# A nanobody against a HAD family hydrolase

The target, a HAD family hydrolase from Bacteroidota: MPKKAIIYDLDNTIYPVSSIGDKLFGPLFDLILQSGKHSDSIEDIKKAIMRTPFRLVAERHNFSDELTAKAIELQEAMDYKYVIHPFEDYPEIKNIPGERFLVTTGFKTMQMSKIKQMGIENDFKEVHVVNPAVSSKKEVFADILQRNNYKPEEVLVVGDDPESEIQAAKALGIPTVLYDKHEEQDTGLATYKISHFAALKDIYLNS

The starting nanobody: DVQLVESGGGLVQPGGSLRLSCAASESISGINVLAWYRQGPGEQRELVAVILNNRKSIYADSVKGRFTISRDNAKNMVYLLMSNLRPEDTAVYYCNRNSLDPWGQGTQVTVSS

Backbone model:
């Protein structure tokens, strides 16, 4: 059955988070360091924040309720207005026929500012920023399928995180592509694995 | 890049008050996070207060209840009203939006009897 659309994740799928990490979280790290209301080293917390949802980081590192609330309030306001570039191979996705959707989890102001800063907003039919307090990637994927009358087999979900977009798509029967730029992961639950977007077009057309 | 210029520092006795000003070279209405930092003698620079575009504020525990941060987007100004000053508040005060951005010259506050 011909594919009709691809749904992409943002962080570590379209651009490397490591390229912007310090400036992404600078004011947040300042707030946490100044508070002293955490149980672990600031370096461990910095690593965790770059890879784990903030609420889980707060629980695992024993942030006080006050620090957690202040940090969330700060993050809701934060945006990114510095240099940020997509992965070198990102332009390859524009050679794939059909519709492109972007679905990312995070704070709306931050994620939208990254997209604007990269100049990629108009590359997608729709851009969705998922607030995990009120929704999920699974719910957004299901909504995209329903509104566009897509069957699950007519769509691909592409992302770097087996425990986020890959798992959510598998639950809906949507075939998945794990983007593993540095070849550090097994295919796992994903249907396919790629390290370069040039490989995505063949998967899209022939699967 | 926006330039931020601090002013309003000076010598003040313990218990006194000062208002620091931060003048921006461009409109601050699009800047969501602005903050005051300080660096005391021989100390690392530390966060003092944050003002968000929705005008909510966040304070370091050491200044909570004594300092008030505010912003005036029409005038492109950020302010720090410091009350009940203590000798440990002696520092160079800086305005910035991210501690990893270039720093201005700051403004010296000295609290001494």
């Amino acid at each position: 059955m011909p594919k009709k659309a691809i749904i992409y994740d943002l962080d570590n799928t379209i651009y490397p988070v490591s390229s912007i990490g310090d400036k992404l979280f600078g004011p947040l790290f300042d707030l946490i360091l100044q508070s002293g209301k955490h149980s672990d080293s600031i370096e461990d917390i910095k690593k965790a924040i770059m890879r784990t949802p903030f609420r889980l980081v707060a629980e695992r590192h024993n942030f006080s309720d006050e620090l957690t609330a202040k940090a969330i309030e700060l993050q809701e306001a934060m945006d990114y207005k510095y240099v940020i570039h997509p992965f070198e191979d990102y332009p390859e996705i524009k050679n794939i026929p059909g519709e492109r959707f972007l679905v990312t989890t995070g704070f709306k102001t931050m994620q939208m500012s990254k997209i604007k800063q990269m100049g990629i907003e108009n590359d997608f039919k729709e851009v969705h920023v998922v607030n995990p307090a009120v929704s999920s990637k699974k719910e957004v994927f299901a909504d995209i399928l329903q509104r566009n009358n897509y069957k699950p087999e007519e769509v691909l979900v592409v992302g770097d995180d087996p425990e986020s977009e890959i798992q959510a798509a598998k639950a809906l029967g949507i075939p998945t592509v794990l983007y593993d730029k540095h070849e550090e992961q097994d295919t796992g639950l994903a249907t396919y694995k790629i390290s370069h977007f040039a490989a995505l077009k063949d998967i899209y057309l022939n699967s | 890049d926006v330039q931020l210029v601090e002013s309003g520092g000076g010598l003040v006795q313990p218990g006194g008050s000062l208002r620091l000003s931060c003048a921006a070279s461009e409109s601050i209405s699009g800047i969501n996070v602005l903050a005051w930092y300080r660096q005391g003698p021989g100390e690392q620079r530390e966060l003092v207060a944050v003002i968000l575009n929705n005008r909510k504020s966040i304070y370091a525990d050491s200044v909570k209840g004594r300092f008030t941060i505010s912003r005036d987007n029409a005038k492109n100004m950020v302010y720090l009203l410091m009350s009940n000053l203590r000798p440990e508040d002696t520092a160079v005060y800086y305005c910035n939006r991210n501690s990893l951005d270039p720093w201005g010259q700051g403004t010296q506050v000295t609290v001494s009897s």

The site spans helical target residues, including D22, K23, P27, D30, Q34, K70, E73, L74 and A77, and loop residues K37, M78, D79, K81 and Y82. Numbering runs sequentially along each chain, without an antibody scheme. All structures and binding changes here are computed, and none was measured in a lab.

Each round makes a substitution in the running best, initially the starting nanobody, and is compared with it.

## CDR3 and CDR2

Q: What does D101M do in the nanobody's CDR3?

A: Predicted affinity falls sharply. D101 forms a salt bridge with target K23 and both hydrogen-bonds to and rests against target Y82. Methionine has no charge and is a poor hydrogen-bond partner, and the variant cannot be placed reliably on the target.

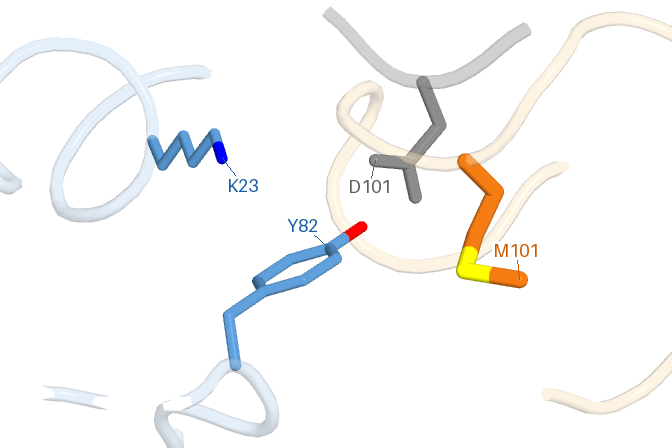
D101M beside target K23 and Y82, with the old side chain gray, the new one orange and target residues blue. The close-ups each come from a single predicted structure, whose polar contacts are dashed; the text goes by what most predictions agree on, which may be fewer bonds.

Q: How does I58W fare in CDR2?

A: Predicted affinity is lower. Isoleucine lies against target K70, and tryptophan extends this to target E73 and L74. However, the nanobody's E46 stops packing against target Q34, so the bulky ring may gain local contact at the expense of the wider fit.

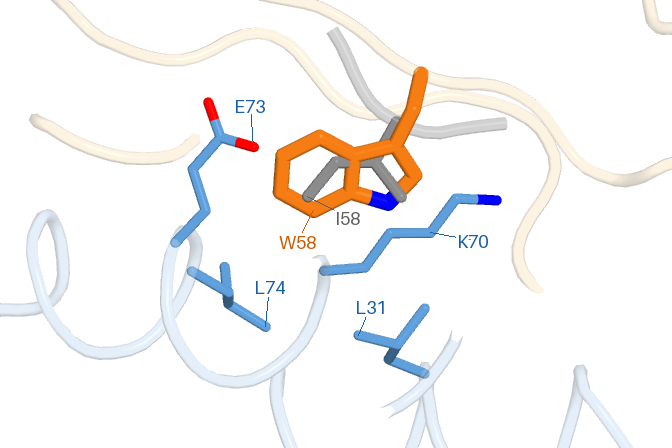
I58W with target L31, K70, E73 and L74.

Q: What about R97I, at the base of CDR3?

A: It is predicted to diminish binding. Arginine only grazes target P27 and Y82, and isoleucine makes no lasting contact. Some neighbors gain contacts, but the nanobody's N98 loses its hydrogen bond to the target K23 backbone, and its E46 loses one to target Q34. R97 may act indirectly, by shaping CDR3.

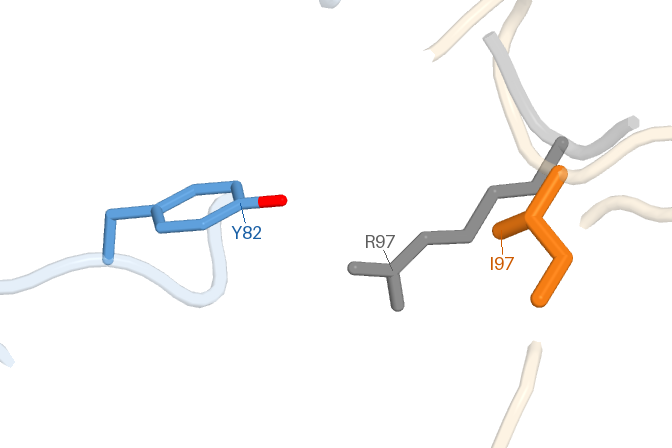
R97I near target Y82.

Q: What happens with D101S in CDR3?

A: Predicted affinity decreases greatly. Serine is polar but short and uncharged, and it holds neither target K23 nor Y82. The nanobody's N98 also lets go of the K23 backbone. Polarity alone appears insufficient here.

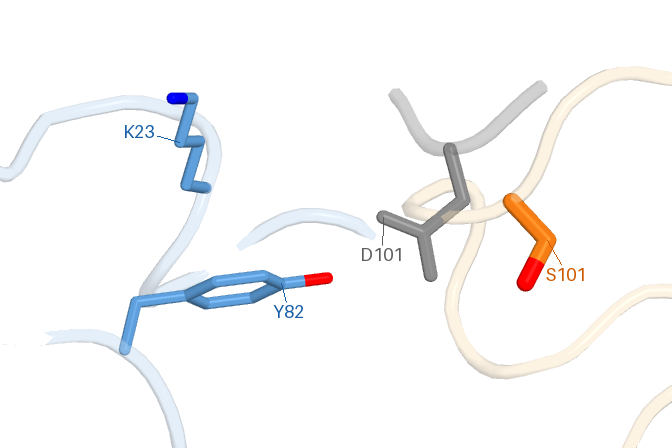
D101S with target K23 and Y82.

Q: And L100F, one position earlier?

A: Predicted affinity rises. Leucine lies against target D22 and K23, whereas phenylalanine contacts K23 and G26, where the absence of a side chain may leave room for a ring. The nanobody's I58 also reaches target L74, although its D101 no longer packs against target Y82. L100F is carried into the running best.

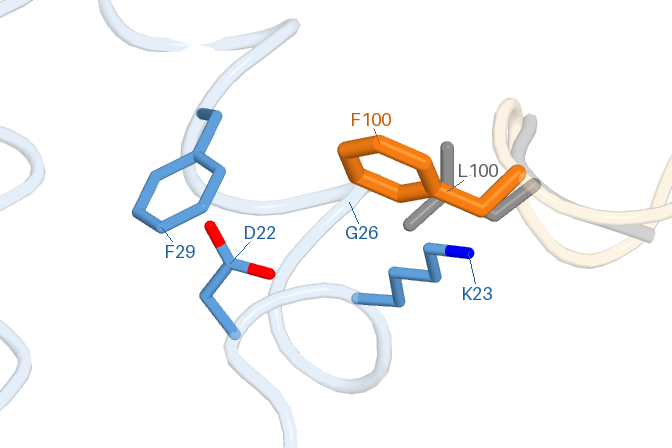
L100F among target D22, K23, G26 and F29.

## CDR1 and the tip of CDR3

Q: How does the design respond to N32F in CDR1?

A: The substitution is predicted to be highly damaging. In the running best, N32 hydrogen-bonds to target D79 and the backbone of target A77. Phenylalanine's side chain can do neither and needs more space, which may explain why no convincing complex emerges.

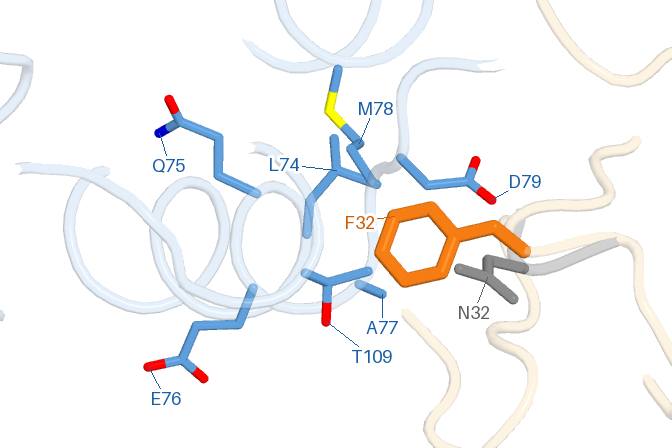
N32F, with the variant laid onto the earlier design's pose, near target A77, M78, D79 and T109.

Q: What does D101N do in CDR3, with F100 next door?

A: Predicted affinity is far lower. In this background, D101 touches the target only through a hydrogen bond to Y82. Asparagine has nearly the same shape, yet the variant's placement becomes uncertain. The negative charge may matter even without a steady salt bridge, perhaps by strengthening that hydrogen bond.

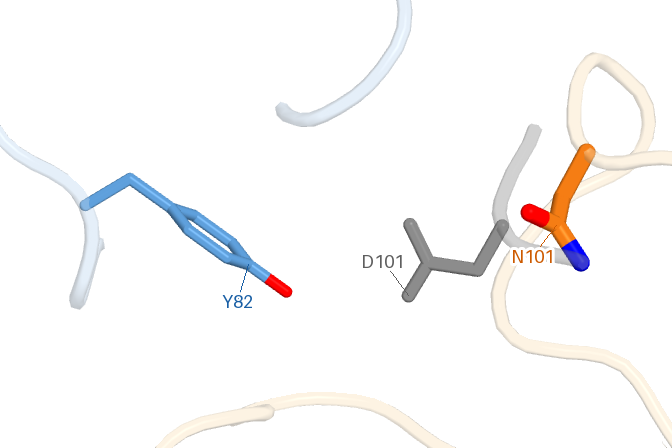
D101N beside target Y82.

Q: What follows from F100Q in CDR3?

A: It is predicted to boost binding. Glutamine gives up the ring's contact with target G26 and lies against D22 and K23. The nanobody's D101 regains its salt bridge to K23 and its packing against target Y82, and its N98 settles against target P27, although its E46 leaves target Q34. A flexible, neutral side chain may suit this charged patch while letting its neighbors sit well. F100Q is carried forward.

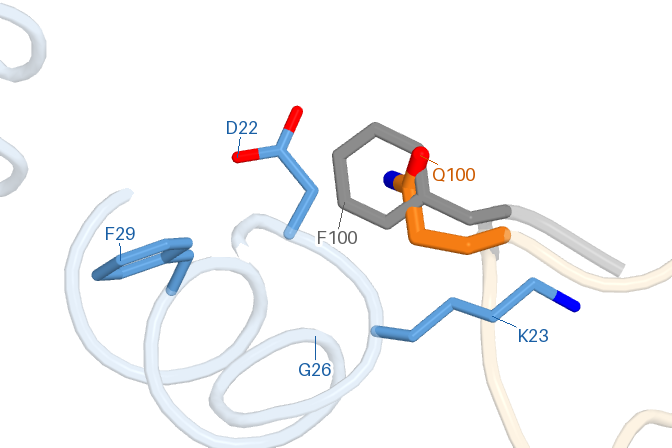
F100Q among target D22, K23, G26 and F29.

Q: How about Q100D at the same position?

A: Predicted affinity falls steeply. Aspartate keeps contact with target K23 but loses D22, and the nanobody's N98 loses its hydrogen bond to the K23 backbone. Unlike leucine, phenylalanine and glutamine, aspartate is negatively charged, so repulsion from target D22 is a plausible cause.

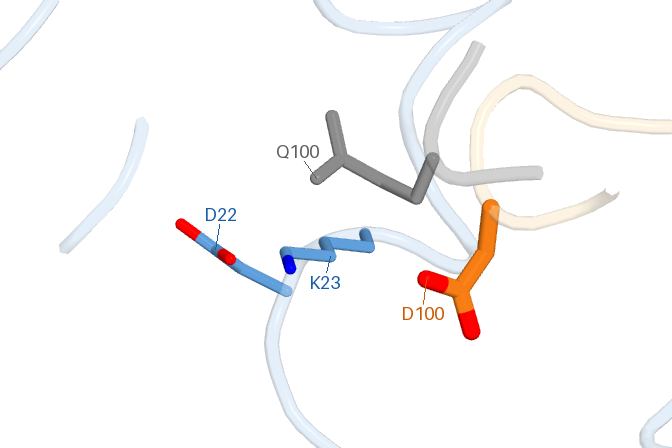
Q100D with target D22 and K23.

## CDR1 and the base of CDR3

Q: What is the effect of G30S in CDR1?

A: It is predicted to be tolerated, with essentially no change. Both residues hydrogen-bond to target K81 through their own backbone, so the added side chain seems to contribute little. The running best keeps G30.

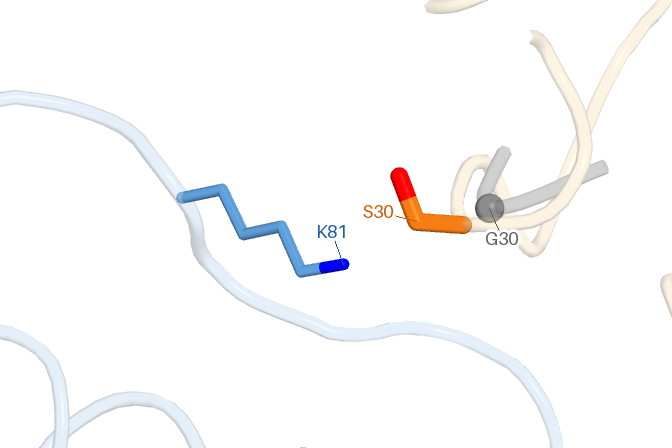
G30S beside target K81.

Q: Where does R97Y in CDR3 lead?

A: Predicted affinity decreases. Tyrosine does not keep even arginine's glancing contacts with target P27 and Y82. As with R97I, the nanobody's N98 loses its hydrogen bond to the target K23 backbone, and here the salt bridge from its D101 to K23 goes too. This again suggests that R97 supports the loop.

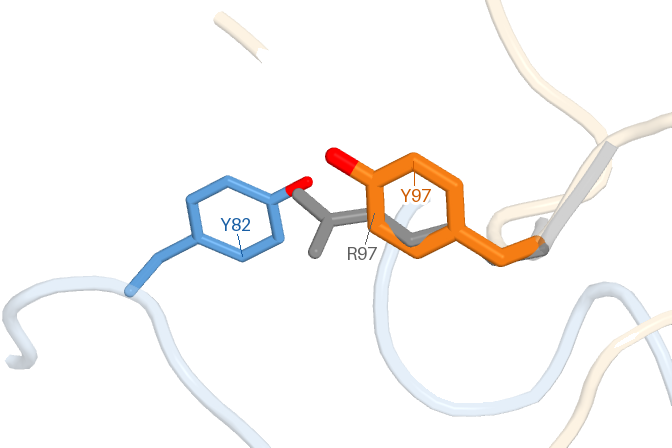
R97Y near target Y82.

Q: What comes of N32G in CDR1?

A: Predicted affinity is much lower. Glycine only brushes target A77 and D79, to which asparagine hydrogen-bonds. Since both a large ring and no side chain fare poorly, the position seems to need asparagine's polar amide.

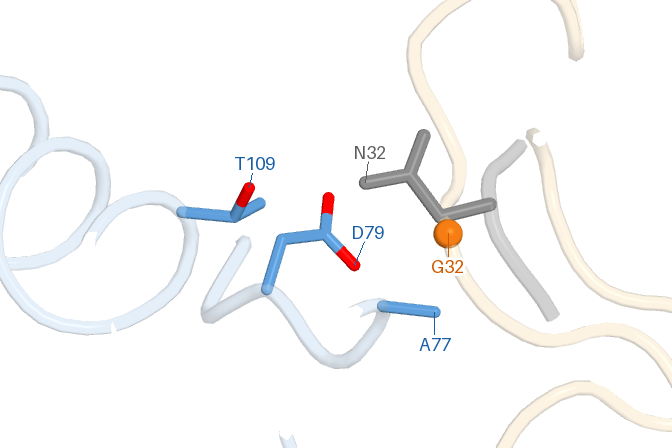
N32G with target A77, D79 and T109.

## CDR2 and CDR3 along the target helices

Q: How does L52F play out in CDR2?

A: It is predicted to diminish binding severely. Leucine nestles against target E73 and A77, whereas the phenylalanine variant yields no dependable binding arrangement. The rigid ring, though also hydrophobic, may fit this helix surface poorly.

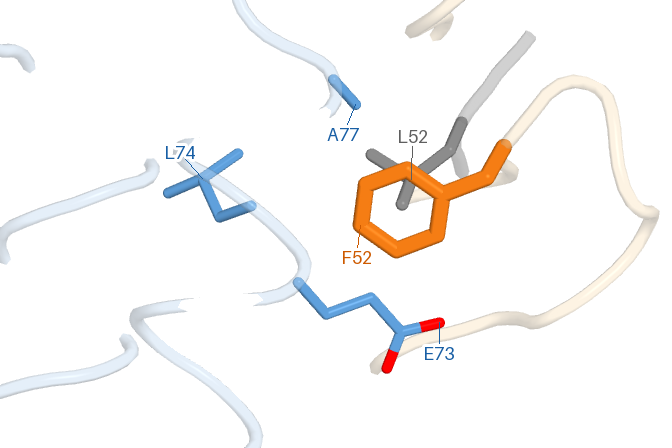
L52F with target E73, L74 and A77.

Q: What does S99G do in CDR3?

A: Predicted affinity falls a long way. Serine's hydrogen bond to target D30 disappears, and glycine merely skims target G26 and P27. In CDR1, the nanobody's G30 and N32 also lose hydrogen bonds to target K81 and D79, respectively. The hydroxyl may help position the whole binder, and glycine may also loosen the loop.

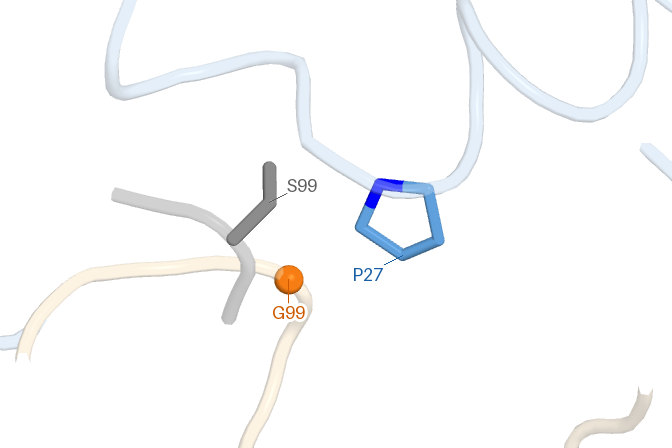
S99G near target P27, with the old binder laid onto the new pose.

Q: And L52N in CDR2?

A: This substitution is predicted to be very damaging. Asparagine is close to leucine in size but polar, and the packing against target E73 and A77 gives way to a complex that cannot be modelled with confidence. Taken with L52F, this suggests that both shape and hydrophobicity count.

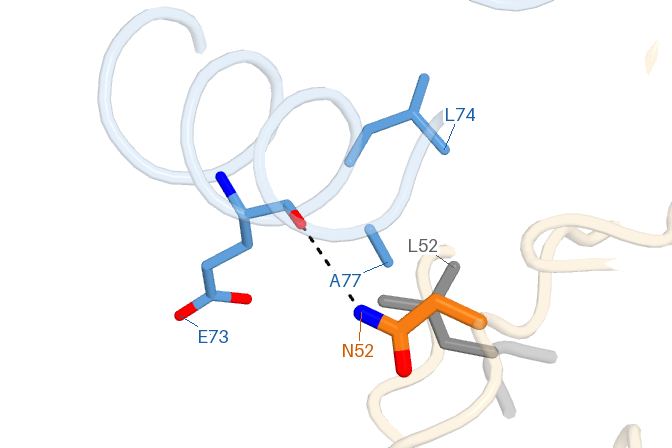
L52N with target E73, L74 and A77.

Q: What does D101N do in CDR3, now with Q100 next door?

A: Predicted affinity decreases sharply. Aspartate's salt bridge to target K23 and its contacts with target Y82 vanish, and asparagine finds no steady partner. Framework residue Y37 also loses its hold on target D30. Every replacement tried at 101 removes the carboxylate, which points to that group as the requirement.

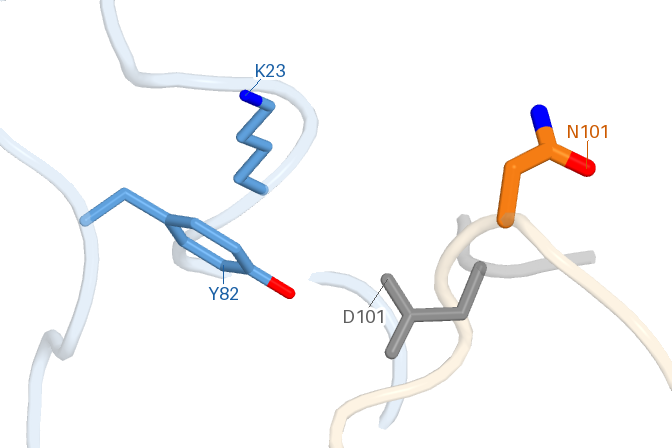
D101N with target K23 and Y82.

## The whole interface

The overall best is the design from round 8. It differs from the start only by L100Q, reached through phenylalanine. Its predicted affinity is much higher than the start's, and its interface is modelled with confidence.

Its sequence: DVQLVESGGGLVQPGGSLRLSCAASESISGINVLAWYRQGPGEQRELVAVILNNRKSIYADSVKGRFTISRDNAKNMVYLLMSNLRPEDTAVYYCNRNSQDPWGQGTQVTVSS

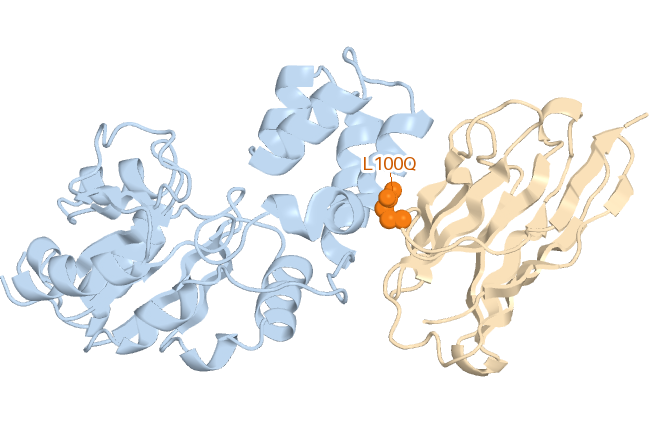
The final complex, with the target pale blue, the binder pale orange and the side chain that differs from the start as orange spheres.

In CDR3, the predictions favor aspartate at 101 for target K23 and Y82, and serine at 99 for target D30. Position 100 does best with neutral, flexible glutamine beside target D22 and K23. Arginine is preferred at 97, apparently to support the loop.

In CDR1, they favor asparagine at 32 for target A77 and D79, while position 30 works through its backbone and accepts glycine or serine. In CDR2, they favor aliphatic side chains: leucine at 52 against target E73 and A77, and isoleucine at 58 against target K70. The nanobody's V33, Y37, L47, D61 and N98 also contact the target but were never varied.

The predictions argue against removing the charge at 101, placing a negative charge at 100, stripping the polar groups from 32 or 99, making 52 polar, or putting aromatic rings at 32, 52, 58 or 97.